Researcher: The target is a bacterial cytosine methyltransferase: MDNYHNLPQKKEIRRTLRNTLTPAEATLWKALKGGQLTGRKFRRQHSAGAYILDFYCPEERLAIELDGAGHYTVSGNQHDAARTAYLNTLGIRVIRFENKLIWSALESVLQTIESKFHLI

The starting binder is an antibody Fv: VH: QVQLVQSGAEVKKPGSSVKVSCKASGGSISSGPLSWVRQAPGQGLEYLGEVLPLLGNSNYNKKFKGRVTITADKSTSTAYMELSSLRSEDTAVYYCARPNSGLSLKPRTLAYWGQGTMVTVSS VL: DVVMTQSPLSLPVTLGQPASISCRSSQSLLTRYGESLLNWFQQRPGQSPRRLIYKVSDRDSGVPDRFSGSGSGTDFTLKISRVEAEDVGVYYCMQSTYQPPTFGQGTKLEIK

Folding the sequences together gives this model.
């Protein structure tokens, strides 16, 4: 039965919204995809337990997260600490950057990510 | 071109500490990783570690773990390397170095080097 | 740590003649994408090191084409097709595939 709420166009919109990156995330992904950073493969929107990680490198067990720091200062810090602690129990390392660094210091962000690589 | 200018030579006694500075000039490079490498007289190069200013921490060669502390001050674009419990075998020229600034797929390497700081440890 | 072994450690060369420096790693430097992260540095007398070659064979900007690198896996070579007076110094290989980066012992190139 083809019903109005399951139209193909509506399904594509939901898929697009699930997979849409913020502008800062899209910019970082463009630099990470295809193993561009020292041959490491990253995944977007990777599930790890109860959390979804912005970017994840399985080879390095390294998660990269971008924060909208200006709007998360009140409630985000405690959630970030609990999130990081949980991911650490899974053997996943987490590093975070403010979104603004993607525009002001992308080279430094990429170099910093690369410095955390220690597995071939 | 970015230049790295290091603090002057030091003479130290065994058991003391030394803190060498490395200041970036001519650019906006204060946020990227910065590494330290040493060279004993007539010897080769040895990697000590690096500071990661954007993460507020450092990576160390485990050979020096517990004796070396590498830090950065972003407001002054200055990195520091402190080596404690000095021994005569720590006599060396200490270099700071950093990767090149391009976004190309060039591997992170030690592309730009400071002039070196001689540290002499003698009784 | 990955051990990098250079040979020879001392290399006297006649001006205008070729020179060859070998570097061997204790384990493969190959990344999963088929590249080896092997670098070559030059240190002229009284100067800081200068990077010459990255990724085995890629010359840095301003490095003369008489310098060439080759090799893969564990065995690497730096060649100078015709040695000039300005080439005097010590040459180091360095791997950056594994943490920490590690250097060879150095090869001192001198003009006979």
């Amino acid at each position: 039965m083809d019903n109005y709420h399951n139209l193909p166009q509506k399904k594509e919109i939901r898929r697009t919204l699930r997979n849409t990156l913020t502008p800062a995330e899209a910019t970082l992904w463009k630099a990470l995809k295809g193993g561009q950073l020292t041959g490491r493969k990253f995944r977007r929107q990777h599930s790890a337990g109860a959390y979804i990680l912005d970017f994840y490198c399985p080879e390095e067990r390294l998660a990269i997260e971008l924060d909208g720091a200006g709007h998360y200062t009140v409630s985000g810090n405690q959630h970030d600490a609990a999130r990081t602690a949980y991911l650490n129990t899974l053997g996943i390392r987490v590093i975070r950057f403010e979104n603004k660094l993607i525009w002001s210091a992308l080279e430094s962000v990429l170099q910093t990510i690369e410095s955390k690589f220690h597995l071939i | 071109q970015v230049q790295l200018v290091q603090s002057g030579a030091e003479v130290k006694k065994p058991g003391s500490s030394v803190k060498v500075s490395c200041k970036a000039s001519g650019g906006s490079i204060s946020s990227g990783p910065l590494s330290w490498v040493r060279q004993a007289p007539g010897q080769g190069l040895e990697y000590l570690g690096e500071v990661l200013p954007l993460l507020g921490n450092s990576n160390y060669n485990k050979k020096f773990k517990g004796r070396v502390t590498i830090t950065a001050d972003k407001s002054t674009s200055t990195a520091y390397m402190e080596l404690s419990s000095l021994r005569s075998e720590d006599t060396a020229v200490y270099y700071c170095a950093r990767p090149n600034s391009g976004l190309s797929l060039k591997p992170r390497t030690l592309a730009y080097w400071g002039q070196g700081t001689m540290v002499t440890v003698s009784s | 740590d990955v051990v990098m072994t250079q040979s020879p450690l001392s290399l006297p060369v006649t001006l205008g003649q070729p020179a060859s420096i070998s570097c061997r790693s204790s384990q493969s430097l190959l990344t999963r994408y088929g590249e080896s992260l092997l670098n070559w540095f030059q240190q002229r007398p009284g100067q800081s090191p200068r990077r010459l070659i990255y990724k085995v064979s890629d010359r840095d900007s301003g490095v003369p084409d008489r310098f060439s690198g080759s090799g893969s896996g564990t065995d690497f070579t730096l060649k100078i097709s015709r040695v000039e007076a300005e080439d005097v110094g010590v040459y180091y290989c360095m791997q950056s595939t594994y943490q920490p980066p590690t250097f060879g012992q150095g090869t001192k190139l001198e003009i006979k």

Where do they meet?

Modeller: The heavy chain covers a target helix running from L106 to K116, plus the neighbouring strand residues I95 and F97. The light chain reaches loops around G39 and I120. Binder residues carry H: or L:, target residues have no prefix, and numbering is sequential along each chain. All structures and binding effects here are computed, not measured.

Researcher: H:S30 has no steady target contact. How would S to D at position H:30 change engagement?

Modeller: Predicted engagement is about the same, so the parent stays. The aspartate finds no steady partner either, and the backbone hydrogen bond from H:L103 to E107 is lost.

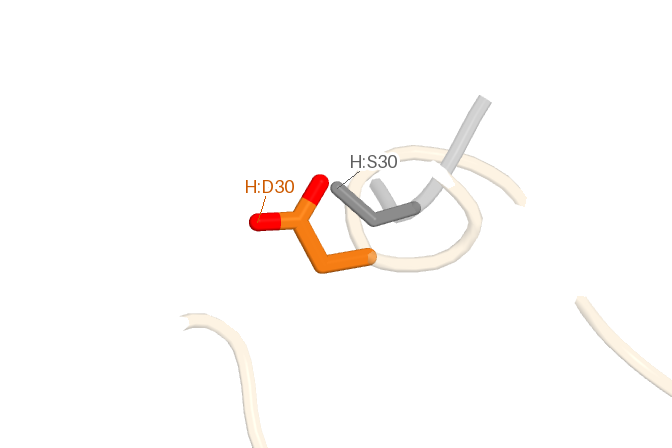
S to D at position H:30, old side chain gray and new orange; target residues, blue in close-ups, are too distant to appear. Dashes in these pictures mark polar contacts in a single prediction; some don't hold up in repeat predictions, and the text doesn't count them.

Researcher: H:P33 rests against Q111. Is P to G at position H:33 good or bad news for binding?

Modeller: Bad news: predicted binding suffers greatly, and no reliable pose emerges. Proline's ring offers both a contact surface and a rigid backbone, and the loop may need either.

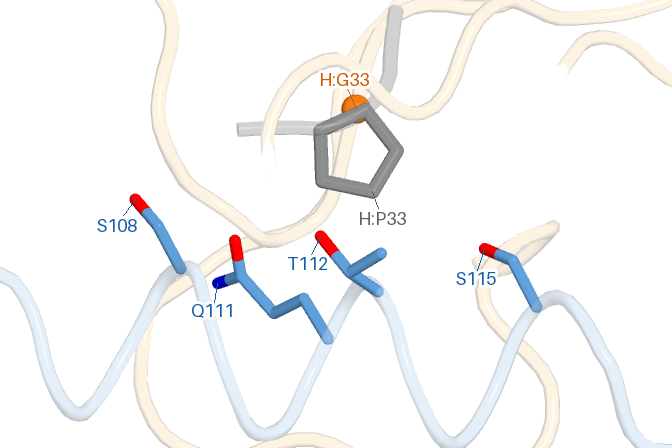
P to G at position H:33, overlaid on the parent's pose, with S108, Q111, T112 and S115.

Researcher: H:G102 grazes E107. Gain, loss or no change from G to K at position H:102?

Modeller: A large predicted loss, with no dependable pose. Lysine might seem a natural partner for E107, but perhaps its long, charged side chain cannot be accommodated from this position.

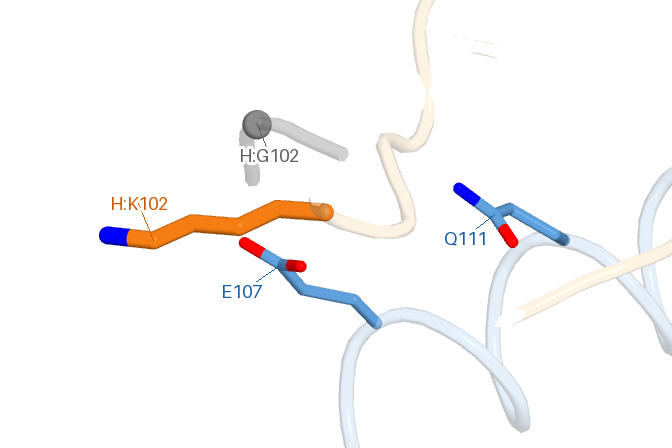
G to K at position H:102, overlaid on the parent's pose, with E107 and Q111.

Researcher: H:L103 lies against L106 and E107, and its backbone hydrogen-bonds to E107. With L to R at position H:103, does the variant hold on as well?

Modeller: Yes, and better in the prediction, so it becomes the parent. The arginine only brushes E107, while H:S31 gains a hydrogen bond to S108 and L:Y33 meets R40. A positive charge may suit the nearby glutamate, though the benefit could be indirect.

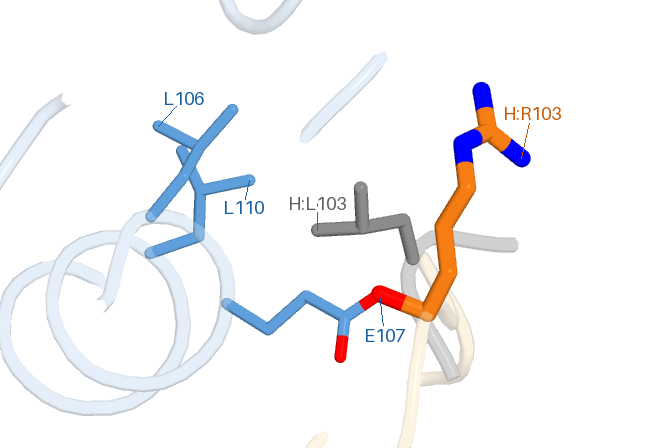
L to R at position H:103, with L106, E107 and L110.

Researcher: H:L55 nestles among I95, F97, T112 and K116. What follows from L to Y at position H:55?

Modeller: Decline, predicted to be steep. The variant has no trustworthy pose. This largely nonpolar patch probably fits leucine better than a longer, rigid ring with a polar tip.

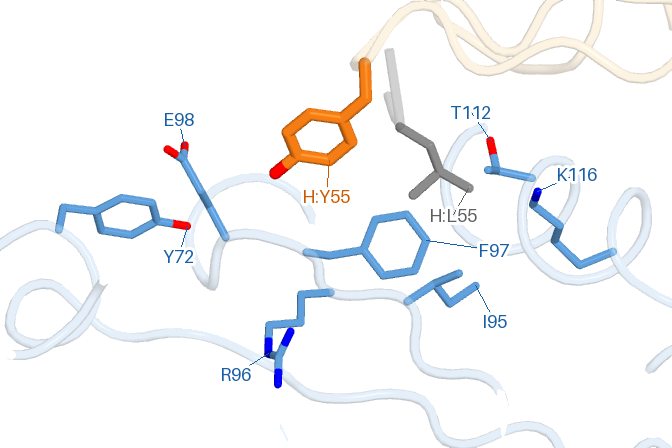
L to Y at position H:55, overlaid on the parent's pose, with target residues including I95, F97, T112 and K116.

Researcher: H:E50 hydrogen-bonds to S115. Does E to V at position H:50 leave the target bound more firmly or less?

Modeller: Far less firmly, by prediction, and the binder cannot be placed with confidence. Valine cannot make that bond, and its short, branched shape may also disturb the surrounding binder residues.

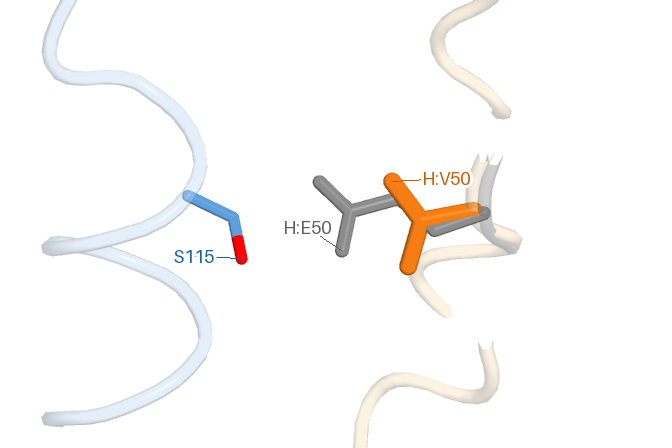
E to V at position H:50, overlaid on the parent's pose, with S115.

Researcher: Back to the proline against Q111. How would P to N at position H:33 change engagement?

Modeller: It greatly weakens predicted engagement, leaving no reliable pose. Since neither glycine nor asparagine substitutes, proline's shape or stiffness probably matters.

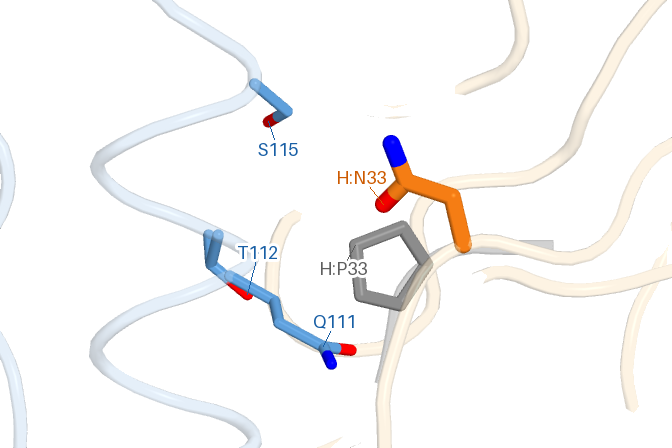
P to N at position H:33, with Q111, T112 and S115.

Researcher: H:S30 still lacks a steady contact. On the parent carrying H:R103, is S to D at position H:30 good or bad news?

Modeller: Good news: predicted binding rises, and the mutation is kept. The aspartate just reaches S108, and the pose shifts. H:S31 now bonds to S108 through its backbone instead, L:T31 meets L119, and L:R32 forms a backbone-to-backbone hydrogen bond with L119. H:E50 loses its bond to S115, and H:L52 eases off that residue. The gain seems to come from this reseating, and it shows that one mutation can fare differently in different parents.

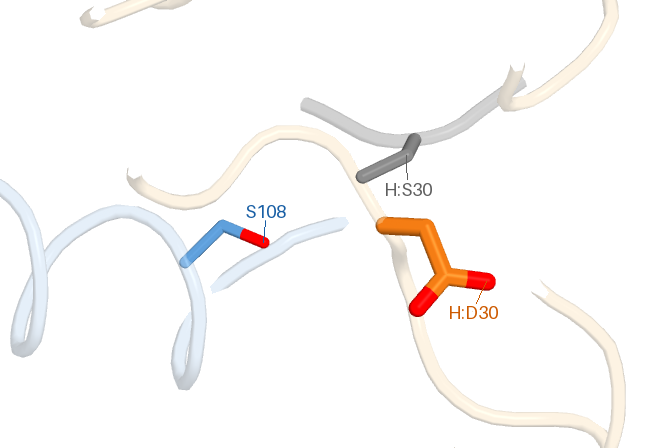
S to D at position H:30, with S108.

Researcher: H:I29 lightly touches S104 and S108. Gain, loss or no change from I to L at position H:29?

Modeller: A large computed loss. Leucine makes no steady contact, and the pose moves. H:N59 gains a hydrogen bond to the S115 backbone and L:Y33 meets G39, but the new backbone bonds to S108 and L119 disappear. Isoleucine's branching close to the backbone may help shape this loop.

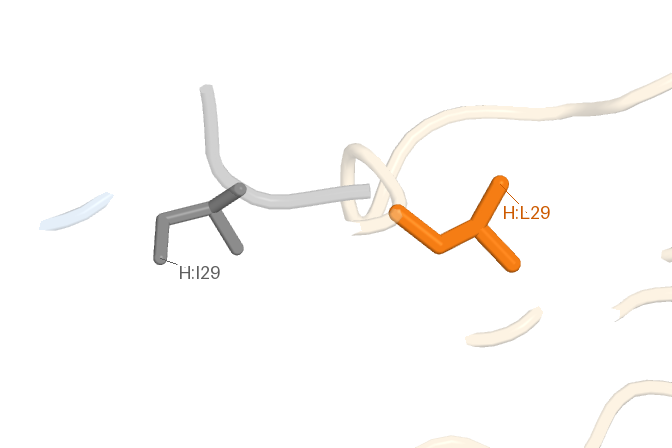
I to L at position H:29, with the parent overlaid on the new pose and no target residue near enough to draw.

Researcher: H:L52 skims S115 and K116. With L to H at position H:52, does the variant hold on as well?

Modeller: No, it is predicted to hold on far less well. Histidine hydrogen-bonds to S115, but H:G32 loses its backbone bond to S108 and H:P33 its packing against Q111. Fitting the polar ring apparently costs more nearby than the new bond returns.

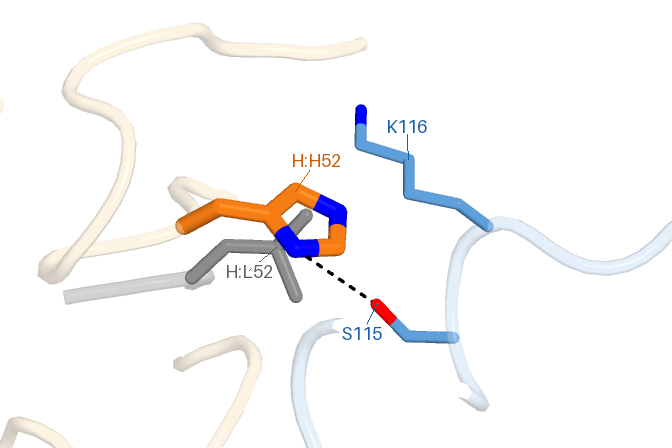
L to H at position H:52, with S115 and K116.

Researcher: H:N57 makes glancing contact with K116. What follows from N to E at position H:57?

Modeller: Improvement, as modelled, and this variant becomes the parent. Glutamate forms a salt bridge with K116, and H:I29 settles against Q111. Extra reach and a negative charge probably turn a marginal contact with the lysine into a useful one.

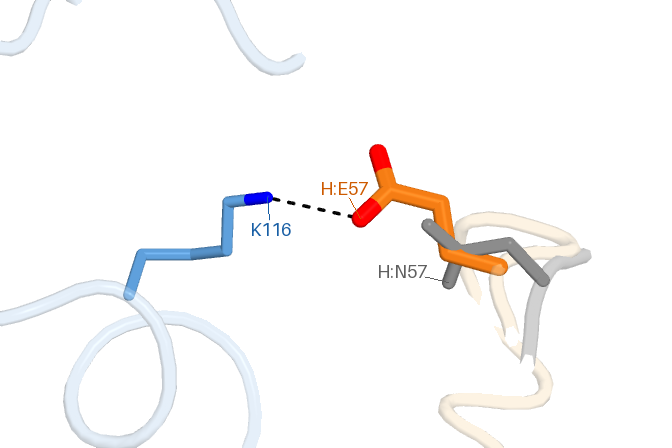
N to E at position H:57, with K116.

Researcher: In this parent, H:R103 forms a salt bridge with E107 and leans on L110. Does R to L at position H:103 leave the target bound more firmly or less?

Modeller: About as firmly, by prediction, so arginine stays. Leucine has no steady contact, but H:S28 and the H:G102 backbone both gain hydrogen bonds to E107. These may compensate for the bridge, making arginine dispensable in this setting.

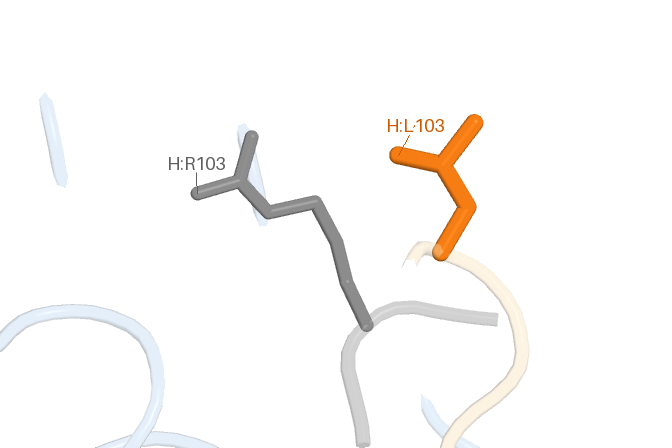
R to L at position H:103, with the parent overlaid on the new pose and no target residue near enough to draw.

Researcher: H:L55 still sits among I95, F97, T112 and K116. How would L to H at position H:55 change engagement?

Modeller: It sharply weakens predicted engagement. Histidine keeps only I95, the pose shifts, H:I29 leaves E107 and Q111, and H:S31 loses its backbone bond to S108. Together with tyrosine, this suggests that the patch prefers an aliphatic side chain to a ring with polar atoms.

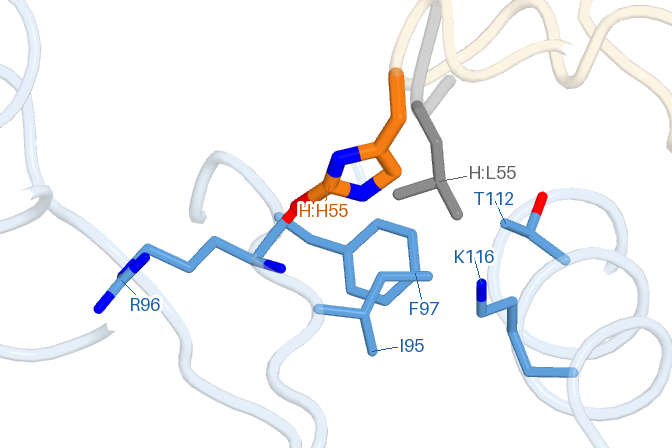
L to H at position H:55, with I95, R96, F97, T112 and K116.

Researcher: H:G102 now grazes L37, E107, Q111 and E114. Is G to L at position H:102 good or bad news?

Modeller: Neutral news: predicted binding hardly moves, and glycine stays. Leucine lies against L110 and Q111, and L:Y33 gains a hydrogen bond to E59, but H:R103 loses its bridge to E107. These changes may cancel. Since leucine fits, lysine's trouble may reflect its charge or its different parent more than bulk alone.

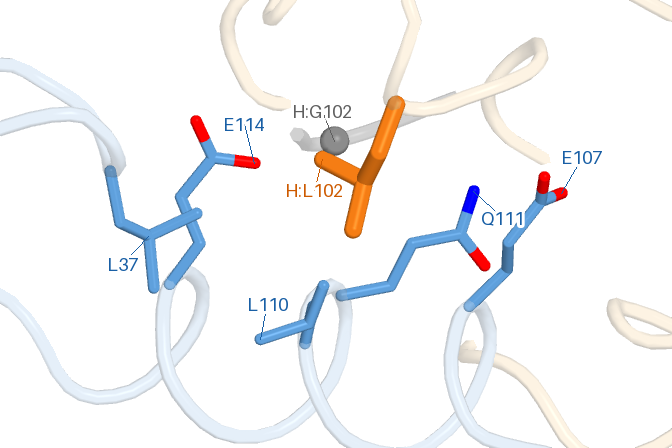
G to L at position H:102, with L37, E107, L110, Q111 and E114.

Researcher: Which design comes out best overall?

Modeller: The one combining S to D at position H:30, N to E at position H:57 and L to R at position H:103: VH: QVQLVQSGAEVKKPGSSVKVSCKASGGSIDSGPLSWVRQAPGQGLEYLGEVLPLLGESNYNKKFKGRVTITADKSTSTAYMELSSLRSEDTAVYYCARPNSGRSLKPRTLAYWGQGTMVTVSS VL: DVVMTQSPLSLPVTLGQPASISCRSSQSLLTRYGESLLNWFQQRPGQSPRRLIYKVSDRDSGVPDRFSGSGSGTDFTLKISRVEAEDVGVYYCMQSTYQPPTFGQGTKLEIK

It is predicted to bind far better than the start, and its interface is modelled with confidence.

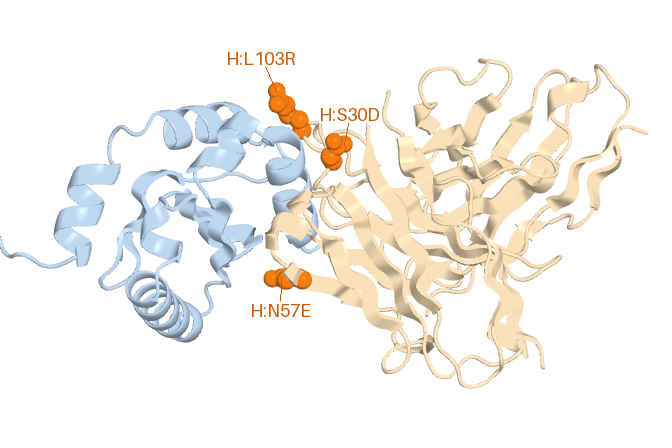
The final complex, target pale blue and binder pale orange, with side chains that differ from the start as orange spheres.

Researcher: What does this target want from a binder?

Modeller: The predictions favor aliphatic side chains on the patch around F97, supplied by H:L54 and H:L55, although only the latter is varied here. Along the helix, they favor keeping H:I29, H:P33 and H:L52, with backbone hydrogen bonds from H:S31 and H:G32 to S108, and from H:P99 and H:N100 to Q111. They also favor an acid at H:57 facing K116, and aspartate at H:30 in the parent carrying H:R103. That arginine pairs with E107, though leucine does about as well in the final setting. The unmutated light chain covers L119 and I120, with L:Y33 also reaching R40 and E60.

The predictions argue against polar rings at H:52 or H:55, lysine at H:102, valine in place of H:E50, and glycine or asparagine at H:33. Even leucine for H:I29 is costly, so they favor adding contacts while preserving how the loops sit on the helix.